# Mutating a minibinder against a DUF3052 domain-containing protein from Balneolaceae

Target sequence: MGLFNAPDNVLDLTGELPEDVAVIEELQGRQVDIILGFIENRNMLETHLPVLRRALDDEGALWVAYYKGSASIDTDINRDSIHDYAKSIDLKGVAMVSIDENWSGFRFKKV

Starting binder sequence: DLERVARVIVNRLKRRSKNIGLRLYRVERRRKGRPRPLTIYIVFSSPDQFGAIRKLLLIALREAEAEAEAAEANQ

The predicted pose of the binder on its target:
């Protein structure tokens, strides 16, 4: 949350709303606790993960969501290639989940 | 509860549908002295992903809660 971010809709109080949601316009190093990255292909993987890793808090979790092999959706990435790339930029895979019939999630932590 | 939080976040994402990531946050607790918000960042490329985003967000929030509880129990 940007305590200091003042999106157009969060102004009736000191930023602590019933929905408790504020929009952050940009990443600011090492301050994100949970990142969800829905990554469809290799270009997105390589474009986003390094930036996301830098934004991730040292104790935070980065989730990479990707298409299951069974989803019949064309993609040039899979679990193993995502894992290899993440490892190459000092991310450690720590868990995997099924999100739905098309998407799997792979949780990473900073090394 | 966490399901309500996830639904609210996704509803807010719908107003910002671009083919790039959006950032959302919300406050949570901290452990080391100072309160700090729980900050969440979501990268997506299509409105078709919102259902999966909600489901993964819920999973991620539940795991963060469980980790906090485990850390608390270790003191």
């Amino acid at each position: 949350m940007g305590l200091f971010n003042a999106p157009d809709n969060v102004l009736d109080l000191t930023g602590e709303l019933p929905e408790d949601v504020a929009v952050i316009e940009e990443l600011q190093g090492r301050q994100v606790d949970i990142i969800l990255g829905f990554i469809e292909n290799r270009n997105m993987l390589e474009t986003h993960l390094p930036v996301l890793r830098r934004a991730l808090d040292d104790e935070g979790a980065l989730w990479v969501a990707y298409y299951k092999g069974s989803a019949s959706i064309d993609t040039d990435i899979n679990r193993d290639s995502i894992h290899d790339y993440a490892k190459s930029i000092d991310l450690k895979g720590v868990a995997m989940v099924s999100i739905d019939e098309n998407w799997s999630g792979f949780r990473f932590k900073k090394v | 509860d966490l399901e309500r939080v996830a639904r609210v976040i996704v509803n807010r994402l719908k107003r910002r549908s671009k083919n790039i990531g959006l950032r959302l946050y919300r406050v949570e607790r901290r452990r080391k002295g100072r309160p700090r918000p729980l900050t969440i960042y979501i990268v997506f490329s299509s409105p078709d992903q919102f259902g999966a985003i909600r489901k993964l967000l819920l999973i991620a929030l539940r795991e963060a809660e469980a980790e906090a509880e485990a850390a608390e129990a270790n003191q």

All structures and effects described here come from computation, not from experiment.

## Step 1: Arg26Glu/Ile40Ala/Ala52Met

In the starting binder, our first baseline, strand residues Arg26 and Ile40 respectively form a salt bridge with target Asp20 and lie against target Ile34. Helical Ala52 rests on target Phe38 and Trp103. With Arg26Glu/Ile40Ala/Ala52Met, the binder is expected to bind less tightly.

Met52 additionally reaches target Ile99 and Asp100, but Glu26 finds no lasting partner and Ala40 only grazes the target. The binder repositions, and its Arg16 loses a salt bridge to target Glu25. These losses may outweigh the methionine's reach, though no single mutation can be blamed. All three are dropped.

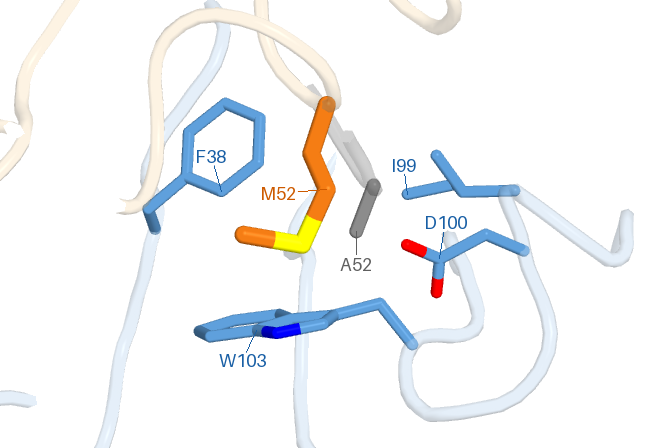
Ala52Met beside target Phe38, Ile99, Asp100 and Trp103, with the old side chain gray, the new one orange and target residues blue. Dashes in these pictures mark polar contacts in a single prediction; the text goes by what most predictions agree on, which may be fewer bonds.

## Step 2: Leu61Ile

Leu61, in the binder's second helix, only brushes target Ile34. The Leu61Ile change seems to do nothing for predicted binding.

Isoleucine is equally peripheral. The binder shifts and trades some contacts elsewhere, but swapping similar hydrophobic groups at the interface's edge probably matters little. Leu61 stays.

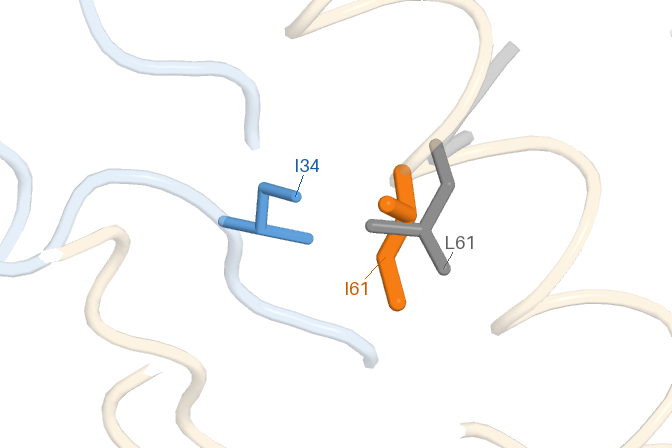
Leu61Ile near target Ile34.

## Step 3: Leu24Met

Leu24, on the binder's first strand, touches target Val21. Adding Leu24Met to the binder should make binding no different, by prediction.

The binder settles differently, with Met24 against target Glu26. One modest contact apparently substitutes for another, and the baseline is unchanged.

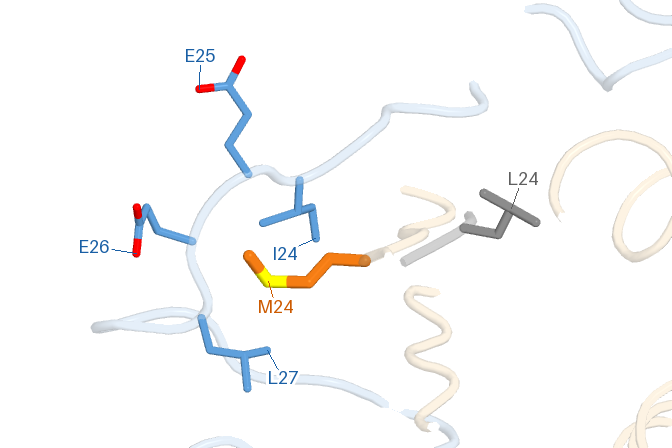
Leu24Met near target Ile24, Glu25, Glu26 and Leu27, with the old binder overlaid on the new pose.

## Step 4: Pro37Ser

Pro37, on the binder's second strand, has only faint contact with target Asp33. The thing to know about Pro37Ser is that it strengthens the predicted interaction with the target.

Serine makes no more contact, so its own interactions do not explain the gain. The binder moves: its Val8 meets target Glu16, and its Tyr41 leaves target Leu27. Proline restricts the backbone and lacks an amide hydrogen, so replacing it may let the strand settle more comfortably. Ser37 joins the baseline.

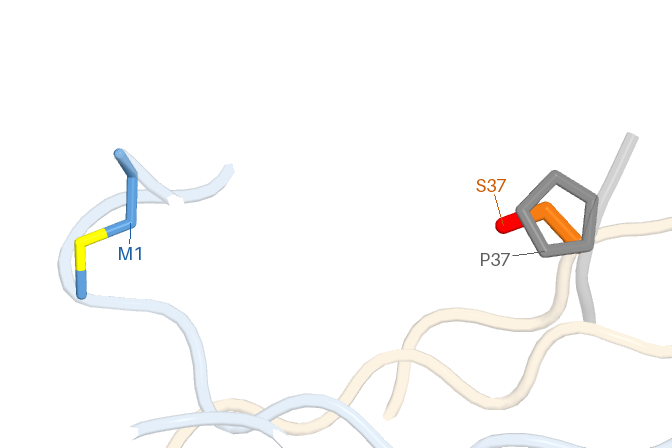
Pro37Ser, shown with target Met1.

## Step 5: Leu24Gln

In this baseline, binder Leu24 pairs its backbone with target Glu26 and lies against target Glu26 and Gln28. It seems that Leu24Gln, when placed in the baseline, is inconsequential for predicted binding.

Glutamine retains those contacts and adds hydrogen bonds to target Glu26 and the backbone of target Gln28 and Gly29. Such bonds may merely replace bonds to water. The mutation is not kept here.

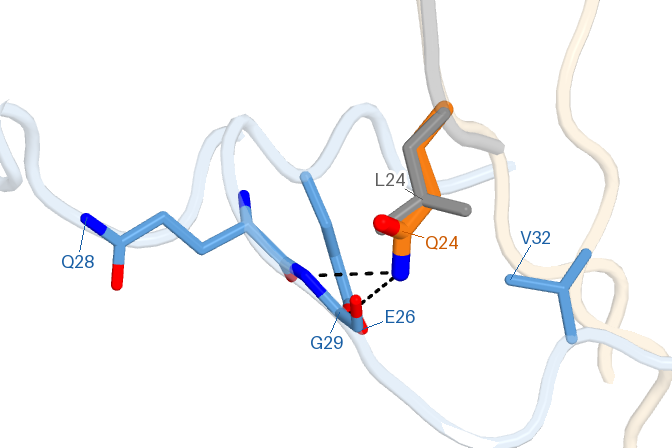
Leu24Gln beside target Glu26, Gln28, Gly29 and Val32.

## Step 6: Arg23Phe/Glu28Arg/Ile42Phe

On the binder's first strand, Arg23 skims target Glu25, while Glu28 pairs its backbone with target Ala22 and touches target Ile24. On the second, Ile42 lies against target Leu36. With Arg23Phe/Glu28Arg/Ile42Phe, the binder is expected to bind about as tightly.

In the altered pose, Phe23 grazes target Val21 and Ala22, Arg28 has no persistent contact, and binder Arg16 loses its salt bridge. Phe42 still meets target Leu36, suggesting room for another hydrophobic side chain, although opposing effects could be cancelling. None is retained.

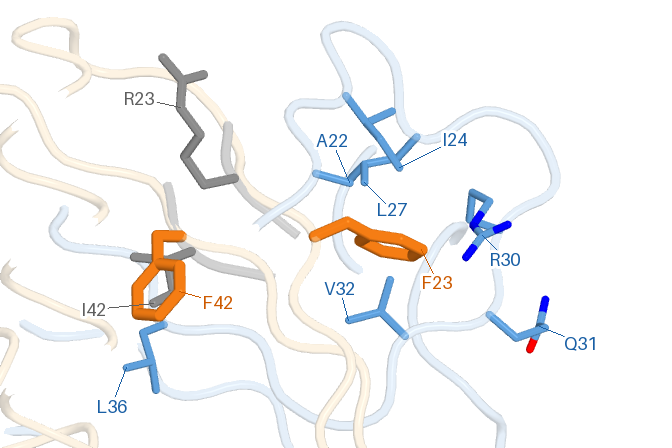
Arg23Phe and Ile42Phe with target residues including Ala22, Ile24 and Leu36, the old binder overlaid on the new pose.

## Step 7: Arg30Met

Binder Arg30, on the first strand, hydrogen-bonds backbone to backbone with target Asp20. The Arg30Met change seems to have no effect on modelled binding.

Methionine preserves this bond, which needs no particular side chain, and binder Arg26 gains contact with target Ile24. The charge at position 30 appears dispensable, but the baseline keeps Arg30.

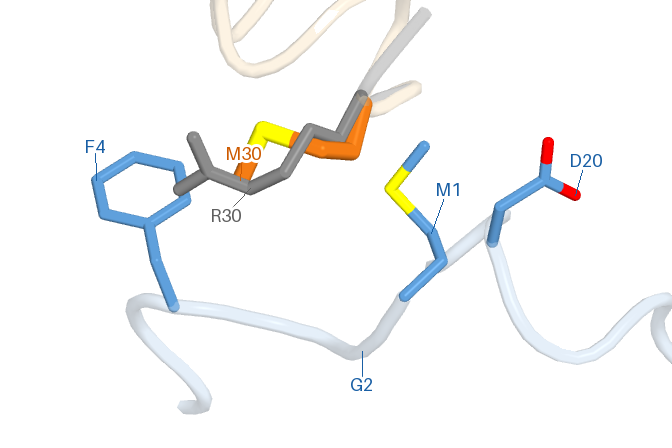
Arg30Met near target Met1, Gly2, Phe4 and Asp20.

## Step 8: Leu24Ser

Binder Leu24 still pairs with the backbone of target Glu26 and touches target Glu26 and Gln28. Adding Leu24Ser should leave predicted binding much as it is.

Serine keeps only the backbone pairing, while binder Tyr41 and Ser45 pick up target Gln28 and Met44, respectively. With methionine, glutamine and serine all tolerated, the side chain here probably contributes little. Leu24 remains.

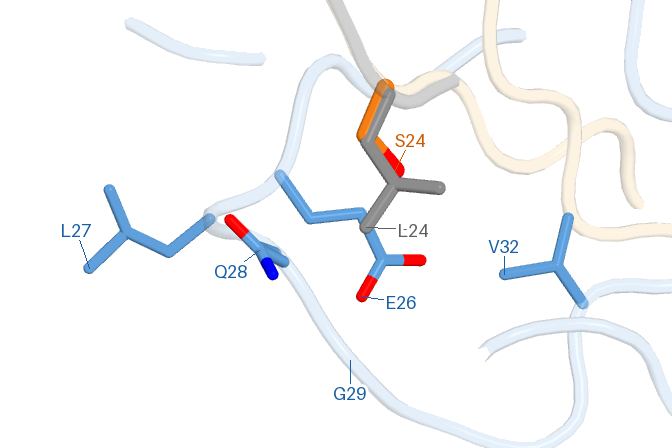
Leu24Ser beside target Glu26, Leu27, Gln28, Gly29 and Val32.

## Step 9: Ile53Thr

Ile53, in the binder's second helix, sits against target Phe38. The thing to know about Ile53Thr is that it weakens the computed interaction.

Threonine still touches the ring, but binder Val43 loses target His48. A smaller side chain bearing a hydroxyl probably suits this aromatic surface less well. Ile53 stays.

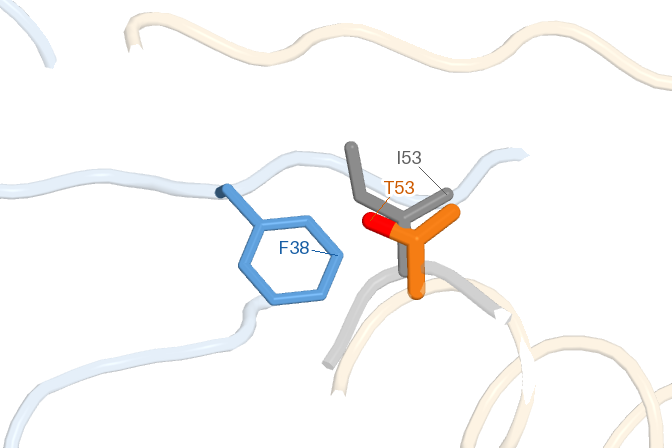
Ile53Thr against target Phe38.

## Step 10: Ile42Glu

Ile42, on the binder's second strand, contacts target Leu36. It seems that Ile42Glu, placed in the baseline, is strongly unfavorable to predicted binding.

Glutamate hardly reaches target Leu36, and a new contact between binder Arg26 and target Ile24 does not compensate. The likely cost is lost hydrophobic packing plus a charge in nonpolar surroundings, which fits the apparent tolerance of phenylalanine in step 6. The mutation is discarded.

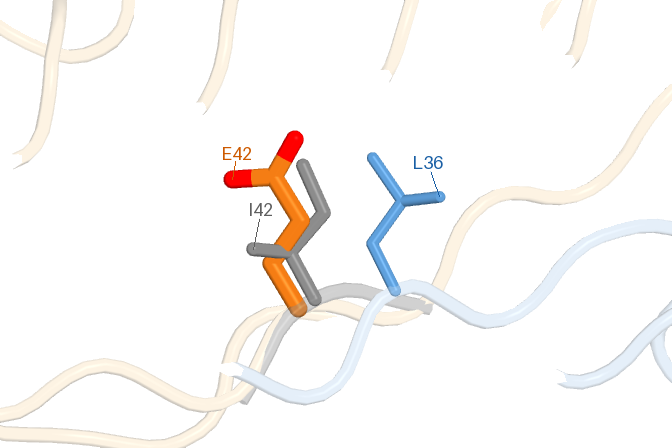
Ile42Glu beside target Leu36.

## Step 11: Arg30Tyr

Binder Arg30 meets the target through its backbone bond to Asp20. With Arg30Tyr, the binder is expected to bind just as tightly.

Tyrosine holds no consistent target contact, so even the backbone bond at this position appears to matter little. The baseline stands.

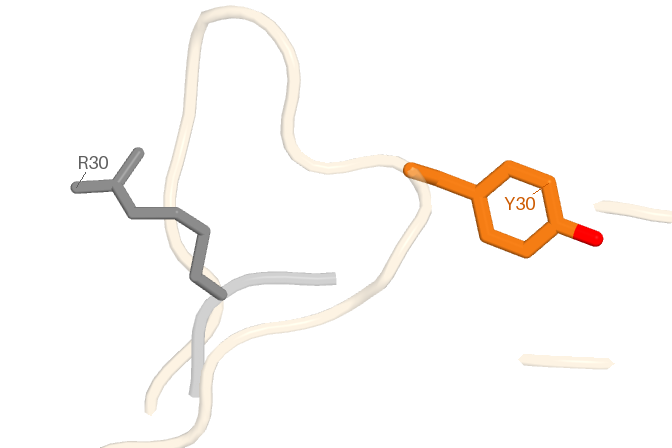
Arg30Tyr with the old binder overlaid on the new pose and no target residue close enough to draw.

## Step 12: Arg23Val/Leu24Gln/Tyr41Met

Binder Arg23 grazes target Glu25, and binder Leu24 contacts target Glu26 and Gln28. Tyr41, on the second strand, lies against target Val32, Ile35 and Leu52 and pairs its backbone with target Ile34 and Leu36. The Arg23Val/Leu24Gln/Tyr41Met change seems to help predicted binding.

Val23 remains peripheral, and Gln24 adds a hydrogen bond to target Glu26 alongside the backbone pairing. Met41 gives up target Leu52 but keeps the other contacts, while binder Tyr25 gains target Val23. Valine favors strands, and flexible methionine may fit the hydrophobic patch more easily than tyrosine. Leu24Gln alone was neutral, which points toward the other mutations or the combination, without isolating either. All three enter the baseline.

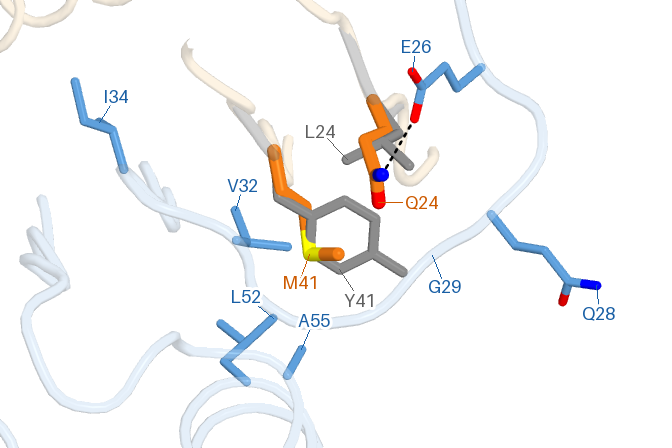
Tyr41Met and Leu24Gln among target Glu26, Gln28, Val32, Ile34 and Leu52.

## Step 13: Val5Lys

Val5, in the binder's first helix, lightly touches target Leu17, Val21 and Val23. Adding Val5Lys should make binding weaker, according to the prediction.

Lysine forms a salt bridge with target Asp20, and binder Lys18 gains one with target Glu25. However, the binder moves, and its Gln24 loses its hydrogen bonds to target Glu26. A long, charged side chain beside this nonpolar patch may disturb the fit more than salt bridges can repay. Val5 stays.

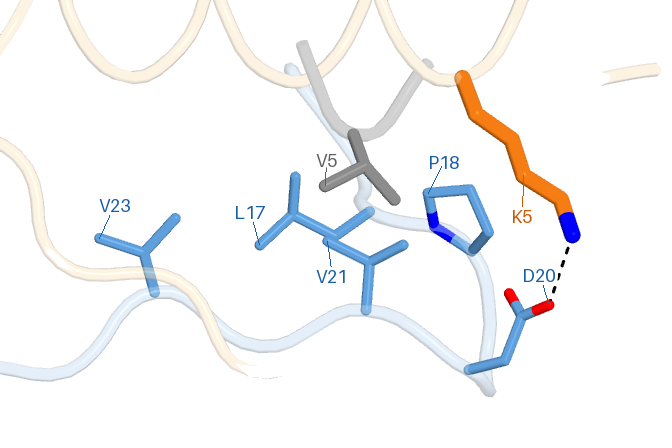
Val5Lys near target Leu17, Pro18, Asp20, Val21 and Val23.

## Step 14: Leu38Ile

Leu38, on the binder's second strand, rests against target Asp33. The thing to know about Leu38Ile is that it leaves the predicted interaction essentially alone.

Isoleucine also reaches target Ile34, while binder Gln24 loses its side-chain hydrogen bond to target Glu26. The small changes may balance, and Leu38 is retained.

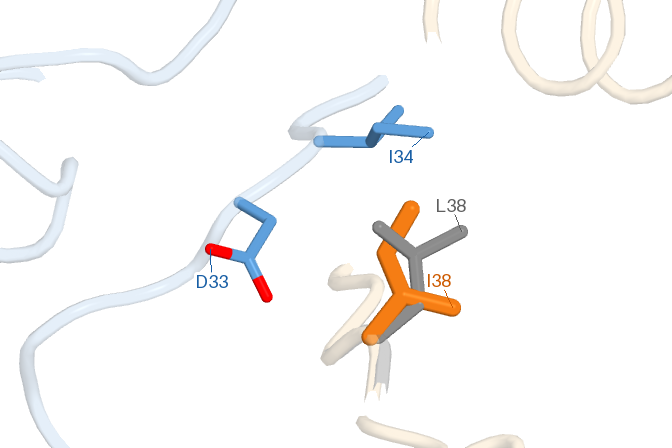
Leu38Ile beside target Asp33 and Ile34.

## Step 15: Gln24Arg/Glu28Ile/Met41Pro

Binder Gln24 hydrogen-bonds to target Glu26, and binder Glu28 pairs with target Ala22 and touches target Ile24. Binder Met41 contacts target Val32 and Ile35 and pairs with target Ile34 and Leu36. It seems that Gln24Arg/Glu28Ile/Met41Pro, placed in the baseline, is unfavorable to modelled binding.

Arg24 and Ile28 keep their backbone bonds but lose, respectively, the side-chain hydrogen bond and the contact with target Ile24. Pro41, having no amide hydrogen, loses the pairing with target Ile34. Binder Arg26 also approaches the like charge of target Arg30. Interrupted strand pairing is a plausible cause, though the mutations are not separated. None is kept.

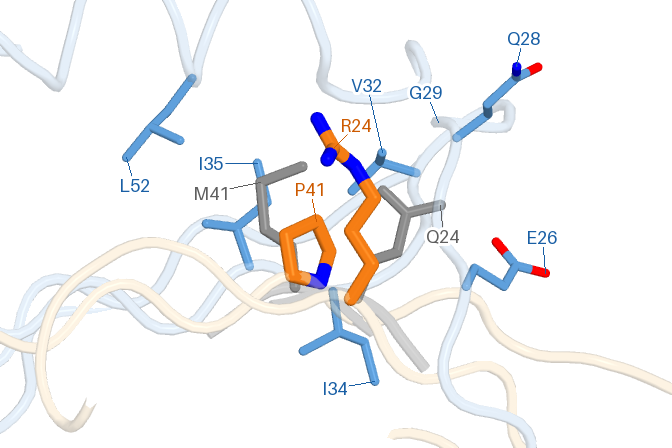
Gln24Arg and Met41Pro among target Glu26, Gly29, Val32, Ile34 and Ile35.

## Step 16: Lys55Arg

Lys55, in the binder's second helix, leans on target Ile99. With Lys55Arg, the binder is expected to bind equally tightly.

Arginine makes the same contact, probably because both residues offer a long aliphatic stem. Lys55 stays.

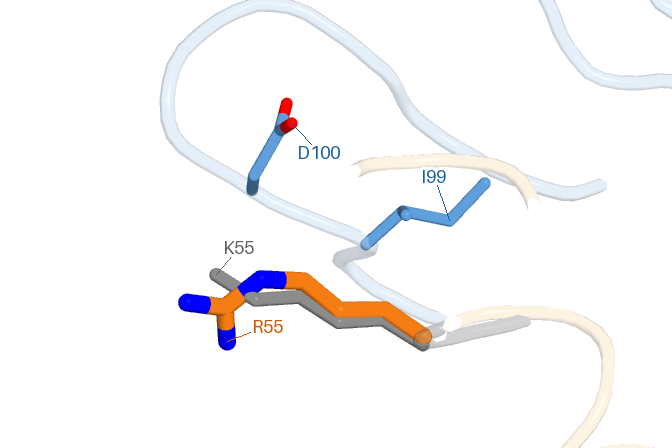
Lys55Arg near target Ile99 and Asp100.

## Step 17: Arg29Tyr

Arg29, on the binder's first strand, lies against target Val21. The Arg29Tyr change seems to help, strengthening predicted binding.

Tyrosine keeps that contact, and binder Val5 and Val8 now join it on target Val21. Binder Met41 gains target Gln28, while contacts from binder Val8, Ile9 and Glu28 to target Leu17, Val23 and Ile24, respectively, disappear. An aromatic ring may support a hydrophobic cluster around target Val21 better than charged arginine does. Tyr29 is kept.

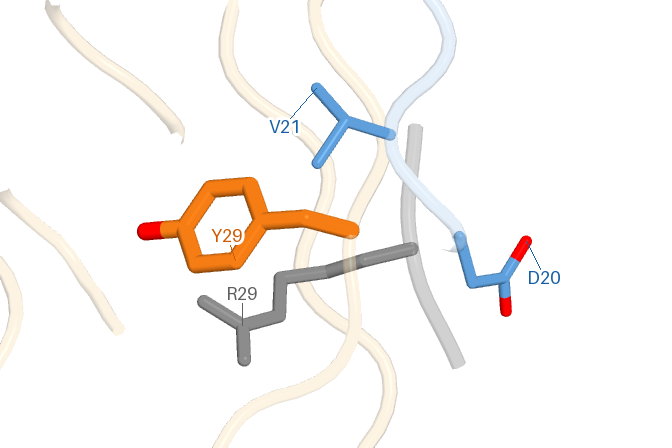
Arg29Tyr beside target Asp20 and Val21.

## The resulting design

The best design carries Arg23Val/Leu24Gln/Arg29Tyr/Pro37Ser/Tyr41Met. It is predicted to bind far better than the starting binder, and its interface is modelled with confidence.

Final binder sequence: DLERVARVIVNRLKRRSKNIGLVQYRVEYRRKGRPRSLTIMIVFSSPDQFGAIRKLLLIALREAEAEAEAAEANQ

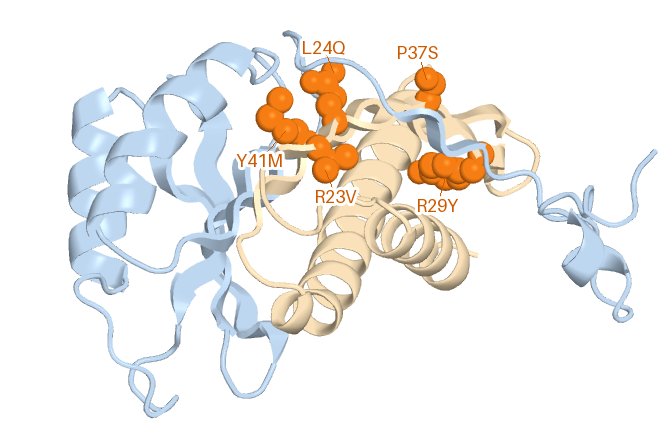
The final complex, with the target pale blue, the binder pale orange and side chains that differ from the start as orange spheres.

## What this target wants from a binder

The predictions favor strand pairing backed by hydrophobic packing. Binder Thr39, Met41 and Val43 pair with the target backbone between Asp33 and Phe38, while binder positions 24, 26 and 28 pair with target Glu26, Ile24 and Ala22. Serine is preferred to proline at binder position 37, and proline is probably best avoided at 41, where methionine covers target Val32 and Ile35.

The clearest predicted need is a nonpolar side chain at binder position 42, against target Leu36; isoleucine is likewise favored over threonine at 53, against target Phe38. Binder Leu56, Ile59 and Ala60 extend this packing across target Trp63, though they were not varied. Around target Val21, the predictions favor a small hydrophobic residue at binder position 5 and tyrosine at 29.

Binder Arg4, Arg16, Arg26 and Glu63 form modelled salt bridges with target Glu19, Glu25, Glu26 and Arg107, respectively, but none was tested alone. Binder positions 24 and 30 tolerate varied chemistry, and 38, 55 and 61 accept conservative swaps. Above all, the predictions argue against putting charged or polar groups on the hydrophobic patches, even when a new salt bridge results.